Minibinder design against allophanate hydrolase 2 subunit 1

The target was allophanate hydrolase 2 subunit 1 from Bacillales, or possibly one domain of it.

Target sequence: MHPFDPLSDIALHVVERLKAYMRVIERFLDDHVEEQLVEIPVHYGGKDGPDLIPLAEEKGLTPDEVIELHSSTVYTVAMIGFMPGFPYLEGLPDILASTRLPVPRLKVPAGSVGIGGSQTGLYPFESPGGWRIIGRTDAVLFDVRRNPPARFKMGDRVRFIPVKK

Starting binder sequence: GMTEEEYNELEYEILRGYLRLAIKVYESGKLSLEKKEQRYIDAKEQIEDILATASDYYSEDFKRRLRYILSQIDILLANVRRKMQ

Computed backbone of the complex, before any changes:
């Protein structure tokens, strides 16, 4: 028997409604696509990763240690959102978790690789943003001429491959 | 560009993603309350970014549905925070 708790009762009903809603949404989706490993070359640091050094300093790490921690992890695409094809990646080492920039950038370049909260991700297009930007890729992340147009889908595995300039 | 059908499928994938997140976090026996709170905060921030910054990429119907999901996540977050007190 539950003690009376209106918020717990409301939360349970919310979840039941969301389950029903998800079943409706799923009728419009095709689940036959196989999960894949996607390897993304990344130019870390410099003008491509303006927040690499400040983030490393905040964490008591060298920039090379940040790169090693970030690139040695195989991430999972937990969500696609923000803008078309933007992957929110799960698996970021806890030490790298970082709050947003105090002042967001007006223009984050397409291909930028960022850290926001406990996640990492990549910007398919130029956009304003407050994530810490540690690198950039020349890989094409979204292309309307492809089928599917986004490089990533839910459940894909992702690994970053550091490249030198 | 993208056909209306391809665009609708992307929007539905995003909606499913946030619905799955909200449900899985609620039902998780592995996540601490602090981790559940953080997962809902992250999701809320992501949705708010979509609605504020990237709104021109998505249909009005999608944004309406996403606002609905956001409002439900707010309730789930409040429930986690109450349990933490």
């Amino acid at each position: 028997m539950h003690p009376f708790d209106p918020l717990s009762d409301i939360a349970l009903h919310v979840v039941e409604r969301l389950k029903a809603y998800m079943r409706v949404i799923e009728r419009f989706l095709d689940d036959h696509v196989e999960e894949q490993l996607v390897e993304i070359p990344v130019h870390y640091g410099g003008k491509d990763g303006p927040d690499l050094i400040p983030l490393a300093e905040e964490k008591g790490l060298t920039p090379d240690e940040v790169i090693e921690l970030h690139s040695s992890t195989v991430y999972t695409v937990a969500m696609i959102g923000f803008m078309p094809g933007f992957p929110y990646l799960e698996g970021l080492p806890d030490i790298l978790a970082s709050t947003r920039l105090p002042v967001p950038r007006l223009k984050v370049p397409a291909g930028s690789v960022g850290i926001g909260g406990s996640q990492t991700g990549l910007y398919p297009f130029e956009s304003p943003g407050g994530w810490r930007i540690i690198g950039r890729t020349d890989a094409v992340l979204f292309d309307v001429r492809r089928n599917p147009p986004a490089r990533f889908k839910m459940g894909d595995r992702v690994r970053f491959i550091p490249v030198k300039k | 560009g993208m056909t209306e059908e391809e665009y609708n499928e992307l929007e539905y994938e995003i909606l499913r993603g946030y619905l799955r997140l909200a449900i899985k976090v609620y039902e998780s026996g592995k996540l601490s309350l602090e981790k559940k709170e953080q997962r809902y905060i992250d999701a809320k921030e992501q949705i708010e970014d979509i609605l504020a910054t990237a709104s021109d990429y998505y249909s009005e119907d999608f944004k309406r549905r996403l606002r609905y999901i956001l409002s439900q996540i707010d309730i789930l977050l409040a429930n986690v925070r109450r349990k933490m007190q």

All structures and binding effects described here came from computation, not from experiment.

Step 1 was Glu13Arg, in the binder's first helix, where the glutamate lay against target Leu29. Computed binding stayed about the same, and the starting sequence remained the working design. The arginine kept that contact, hydrogen-bonded to the backbone of target Asp30 and formed a salt bridge with target Asp31. Such surface pairings may gain little because they compete with water.

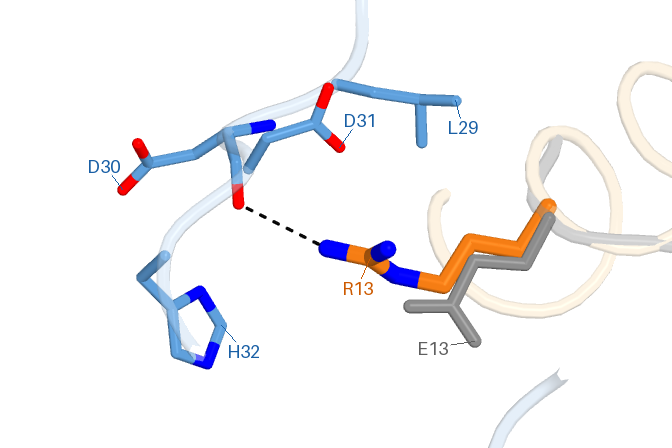
Glu13Arg near target Leu29, Asp30 and Asp31, with the old side chain in gray, the new one in orange and target residues in blue. Each close-up shows one of several predicted models, with close polar atoms joined by dashes; only those that persist from model to model count as bonds in the text.

Step 2 was Gln46Asn+Gln72Ala. In the binder's second helix, Gln46 touched target Tyr88 and hydrogen-bonded to target Gln119; in the third, Gln72 touched target Val14 and Leu18 and hydrogen-bonded to target Arg17. The pair left computed binding essentially unchanged and was not kept. Asn46 preserved the glutamine's contacts, while Ala72 reached only target Leu18, suggesting that the bond to Arg17 was dispensable.

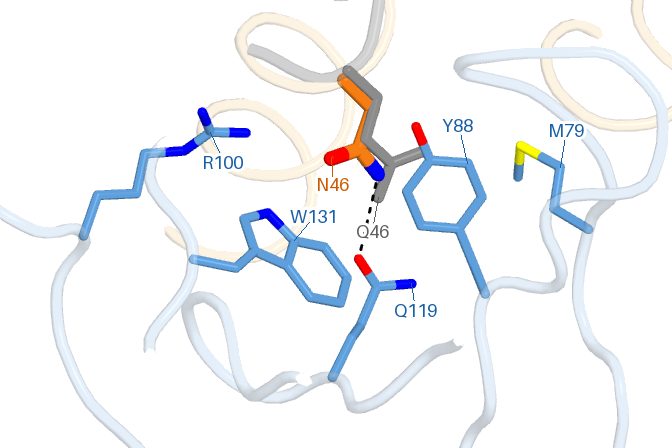
Gln46Asn with target Tyr88, Arg100 and Gln119.

Step 3, Glu27Gln+Glu45Lys+Arg82Asn, changed a residue in each binder helix. The old side chains formed salt bridges with target Lys19, Arg100 and Asp5, respectively, and the arginine also touched target Leu7 and hydrogen-bonded to target Ser8. Computed binding held level, and the edits were dropped. Gln27 only grazed target Lys19, Lys45 put a positive charge near target Arg100, and Asn82 retained just target Leu7. These bridges therefore seemed to contribute little.

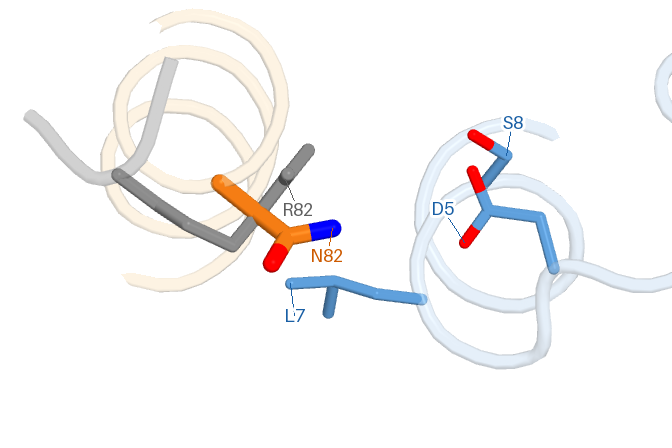
Arg82Asn with target Asp5, Leu7 and Ser8.

Step 4 was Tyr18Phe+Ser32Thr+Gln46Asn. Binder Tyr18, in the first helix, rested on target Met79, loop residue Ser32 had no lasting contact with the target, and Gln46 met target Tyr88 and Gln119. Computed binding went up, and this became the working design. The new residues had the same partners as the old. Elsewhere, binder Asp42 gained contacts with target Gln119 and the Ser118 backbone, and binder Glu45 settled against target Arg100, while binder Asn79 lost its hydrogen bond to target Ser8. Shedding a hydroxyl may have suited the nonpolar methionine, but no single edit could be credited.

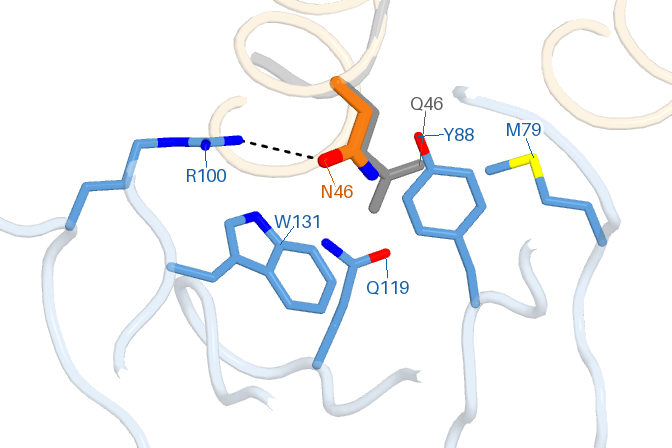
Gln46Asn among target Met79, Tyr88, Arg100 and Gln119.

Step 5 was Tyr58Ile, in the loop after the binder's second helix, where the tyrosine brushed target Phe82, Met83 and Pro84. Computed binding went down, so the tyrosine stayed. The isoleucine leaned on target Phe82, as did binder Tyr7, Leu10 and Ile14, but binder Asp49 lost touch with that ring and binder Tyr57 with target Pro84. The smaller, branched side chain may have unsettled the fit around this target loop.

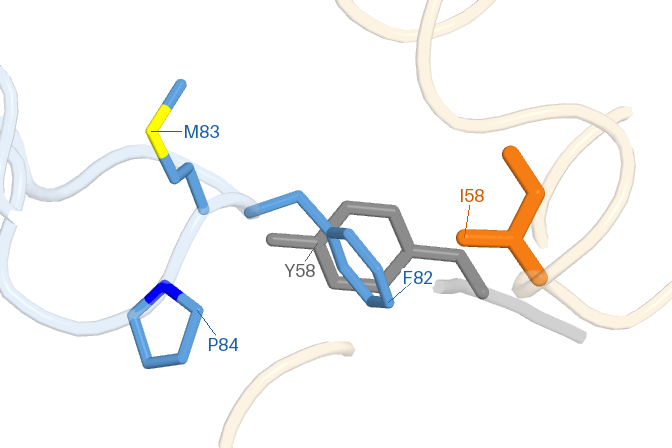
Tyr58Ile beside target Phe82, Met83 and Pro84.

Step 6, Leu10Phe, replaced a first-helix leucine that touched target Pro84. With this edit computed binding went up, and it joined the working design. The phenylalanine had no consistent target contact in this model, so the contacts did not explain the gain.

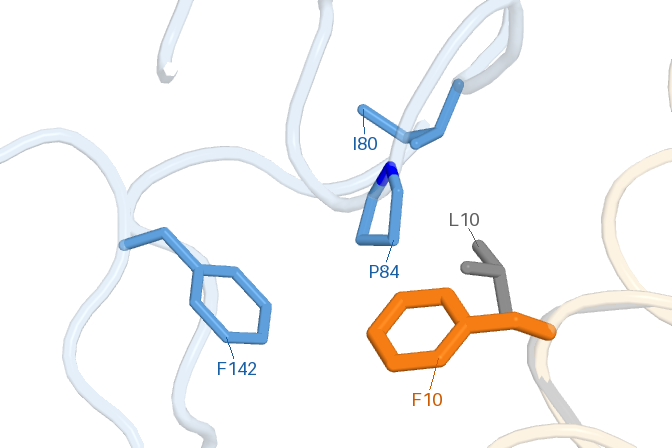
Leu10Phe with target Ile80, Pro84 and Phe142.

Step 7 was Asp49Asn. The aspartate, in the binder's second helix, lay against target Phe82 and formed a salt bridge with target Arg100. Computed binding went down sharply, and the edit was rejected. The asparagine still touched Phe82, but the bridge was gone, and small contacts shifted elsewhere. Because the two side chains are nearly the same size, the lost charge was the likely cause. This bridge appeared to matter much more than the one from binder Glu45 to the same arginine.

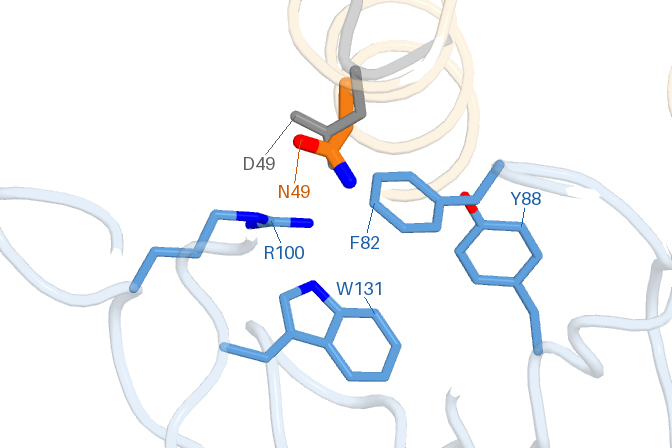
Asp49Asn with target Phe82, Tyr88, Arg100 and Trp131.

Step 8 was Tyr12Ile+Asp49Phe. Binder Tyr12, in the first helix, sat against target Ile25, Phe28 and Leu29, and binder Asp49 against target Phe82 and Arg100. The result was a large step down in computed binding, and neither edit was kept. Ile12 held the tyrosine's contacts. Phe49 touched target Phe82, Pro128 and Gly129 but offered no charge to Arg100. The added nonpolar contact probably could not replace the salt bridge, although Ile12 may have shared the blame.

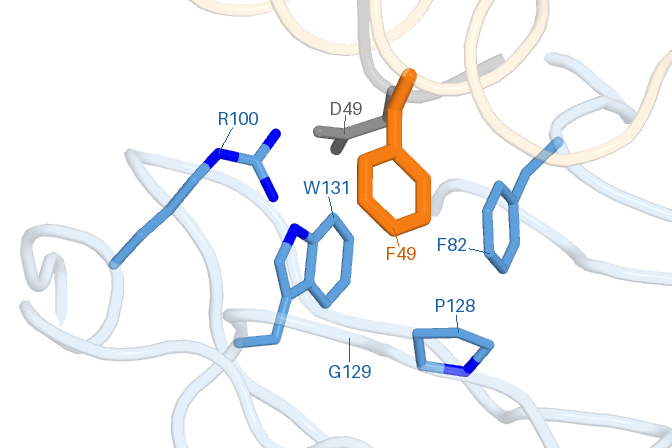
Asp49Phe with target Phe82, Arg100, Pro128 and Gly129.

Step 9 was Thr53Leu, one turn along the binder's second helix from Asp49, where the threonine touched target Phe82 and Pro128. Computed binding went up, and the leucine was carried forward. It kept both contacts and extended to target Pro104 and Gly129, while binder Ala54 also met Phe82. A longer nonpolar side chain probably filled this ring-lined patch better, and leucine also suits a helix better than threonine does.

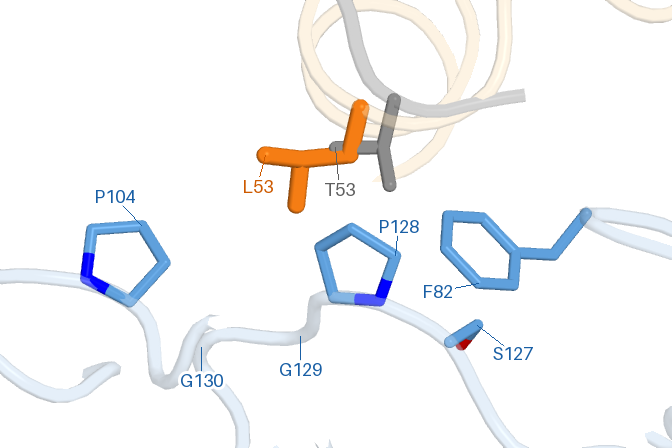
Thr53Leu among target Phe82, Pro104, Pro128 and Gly129.

Step 10 was Glu13Leu+Arg65Gln. Binder Glu13 lay against target Leu29, and binder Arg65, in the third helix, both touched and hydrogen-bonded to target Tyr21. Together the edits sent computed binding up, and both entered the working design. Each new residue kept its predecessor's contacts. Leucine was plausibly a better neighbor for target Leu29 than either charged residue tried there, and glutamine supplied the hydrogen bond without a charge, but their effects were not separated.

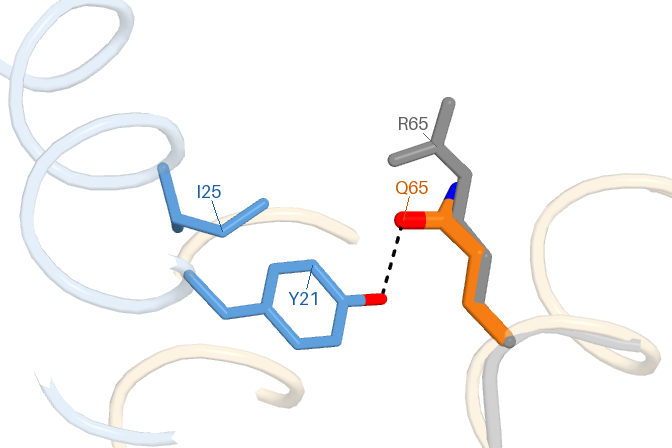
Arg65Gln with target Tyr21 and Ile25.

Step 11, Lys35Gln, changed a residue early in the binder's second helix that formed a salt bridge with target Asp94. There was no real change in computed binding, and the lysine was retained. The glutamine made no stable contact with the target, so this bridge too appeared expendable.

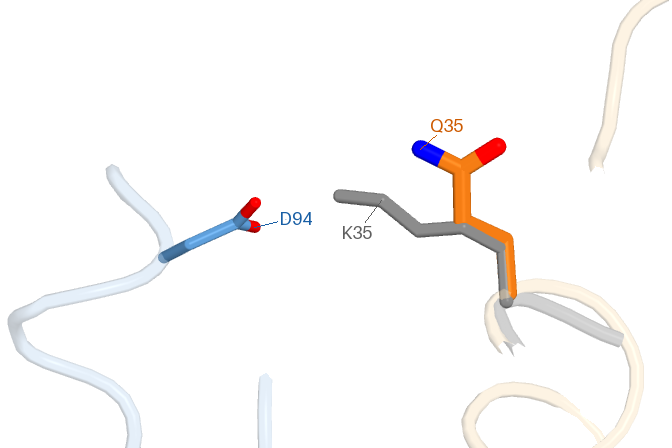
Lys35Gln with target Asp94.

Step 12 was Asp49Gln+Tyr68Leu+Ile75Leu. Binder Asp49 met target Phe82 and Arg100; in the binder's third helix, Tyr68 rested on target Tyr21 and Ile75 on target Val14. Computed binding went far down, and the set was discarded. Gln49 kept Phe82 without the salt bridge, Leu68 no longer reached the target, and Leu75 still touched Val14. Binder Met2, Phe10 and Gln38 also lost contacts. The missing charge would fit the other results at binder position 49, though losing the Tyr68 ring could have added to the drop.

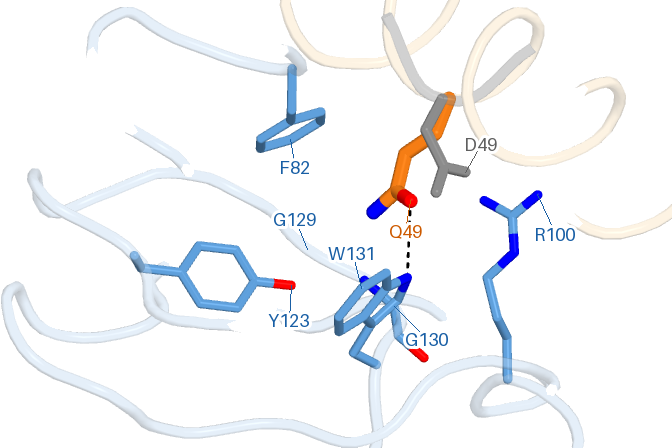
Asp49Gln with target Phe82, Arg100 and Trp131.

Step 13 was Gly1Leu+Phe10Leu+Arg16Gln. The binder's terminal Gly1 grazed target Val144, and its Phe10 by now lay against target Ile80, Gly81, Met83 and Pro84. Binder Arg16, in the first helix, touched target Met22, Glu26 and Leu29 and formed a salt bridge with target Asp31. Computed binding came out about even, leaving the working design as it was. Leu1 still only grazed Val144, Leu10 touched just Pro84, and Gln16 shifted to target Ile25, while binder Tyr58 gained contact with target Phe82. The contacts did not explain why undoing step 6 cost nothing here; the edits may have offset one another.

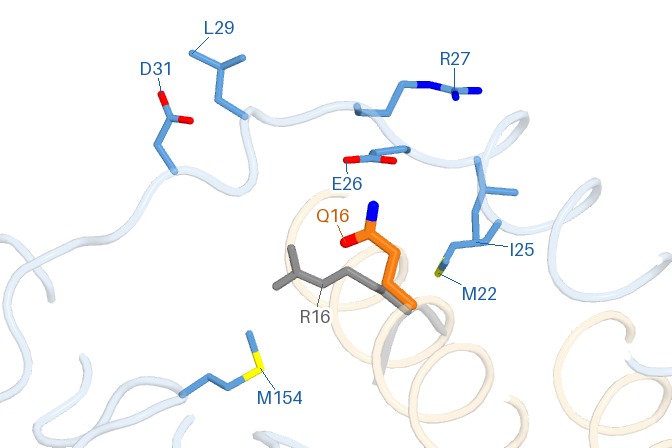
Arg16Gln with target Met22, Ile25, Glu26, Leu29 and Asp31.

Step 14 was Glu6Gln, at a position in the binder's first helix with no persistent target contact. Computed binding hardly moved, and the edit was set aside. The glutamine only skimmed target Pro149, probably too lightly to matter.

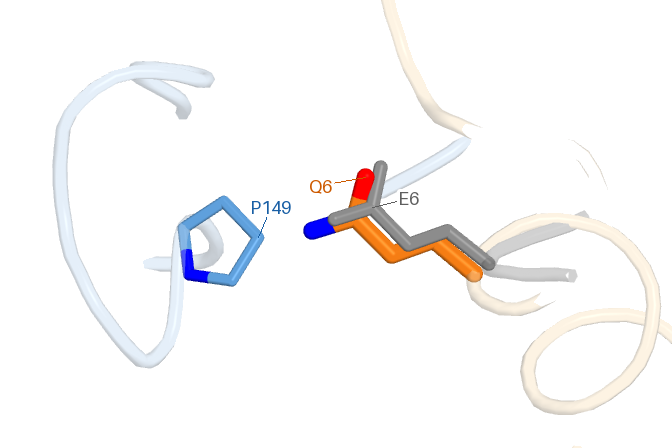
Glu6Gln near target Pro149.

Step 15 was Ile14Val+Leu21Ile+Gln72Ser. In the binder's first helix, Ile14 touched target Gly81 and Leu21 had no regular partner on the target; binder Gln72 touched target Val14 and Leu18 and hydrogen-bonded to target Arg17. Computed binding went up, and all three edits were adopted. Binder Val14 stayed on Gly81, Ile21 reached target Met79, and Ser72 kept only target Leu18, while binder Asp42 lost touch with target Gln119. The methionine contact may have helped, but no edit was tested alone. As in step 2, the bond to Arg17 seemed unnecessary.

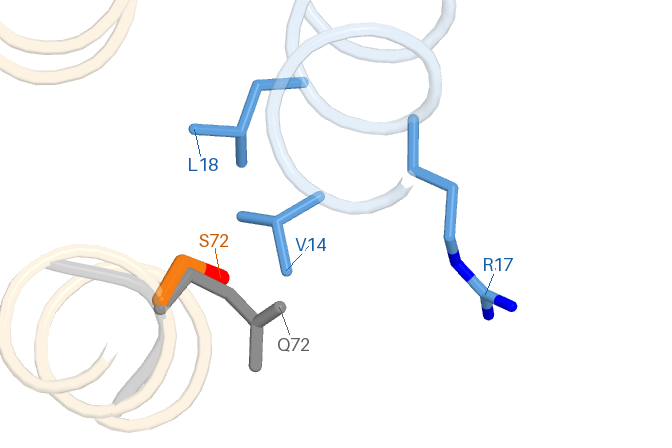
Gln72Ser with target Val14, Arg17 and Leu18.

That design was the best overall, with computed binding far above the start and a confidently predicted interface. It carried Leu10Phe+Glu13Leu+Ile14Val+Tyr18Phe+Leu21Ile+Ser32Thr+Gln46Asn+Thr53Leu+Arg65Gln+Gln72Ser.

Final binder sequence: GMTEEEYNEFEYLVLRGFLRIAIKVYESGKLTLEKKEQRYIDAKENIEDILALASDYYSEDFKRQLRYILSSIDILLANVRRKMQ

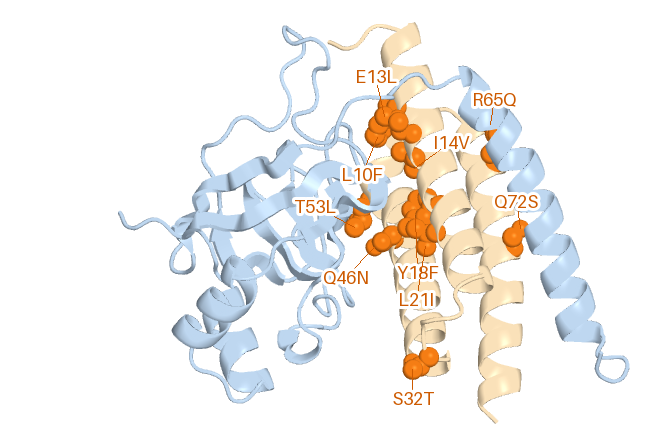
The final complex, with the target in pale blue, the binder in pale orange and side chains that differ from the start as orange spheres.

The predictions favored, above all, an aspartate at binder position 49, paired with target Arg100. Every design with a neutral residue there fared far worse. Around that anchor they favored nonpolar cover of the target stretch from Met79 to Pro84. Leucine at binder position 53 and phenylalanine at 10 each raised computed binding alone, though the case for Phe10 was less consistent, and tyrosine at 58 did better than isoleucine. Binder Val14, Phe18 and Ile21 also lined this stretch, but arrived only in combined edits.

Along the target's helical face, from Ala11 to Leu29, the favored design used mostly nonpolar side chains: binder Tyr12, Leu13, Leu15, Leu19, Ile23, Tyr26, Tyr68, Ile69, Ile75 and Leu76, several of them never varied. Binder Gln65 supplied a hydrogen bond to target Tyr21, and a small residue sufficed at binder position 72. The predictions gave little reason to pursue salt bridges from binder positions 13, 16, 27, 35, 45 or 82, and weighed against shrinking Tyr58 to isoleucine or trading the charge of Asp49 for an amide or a ring.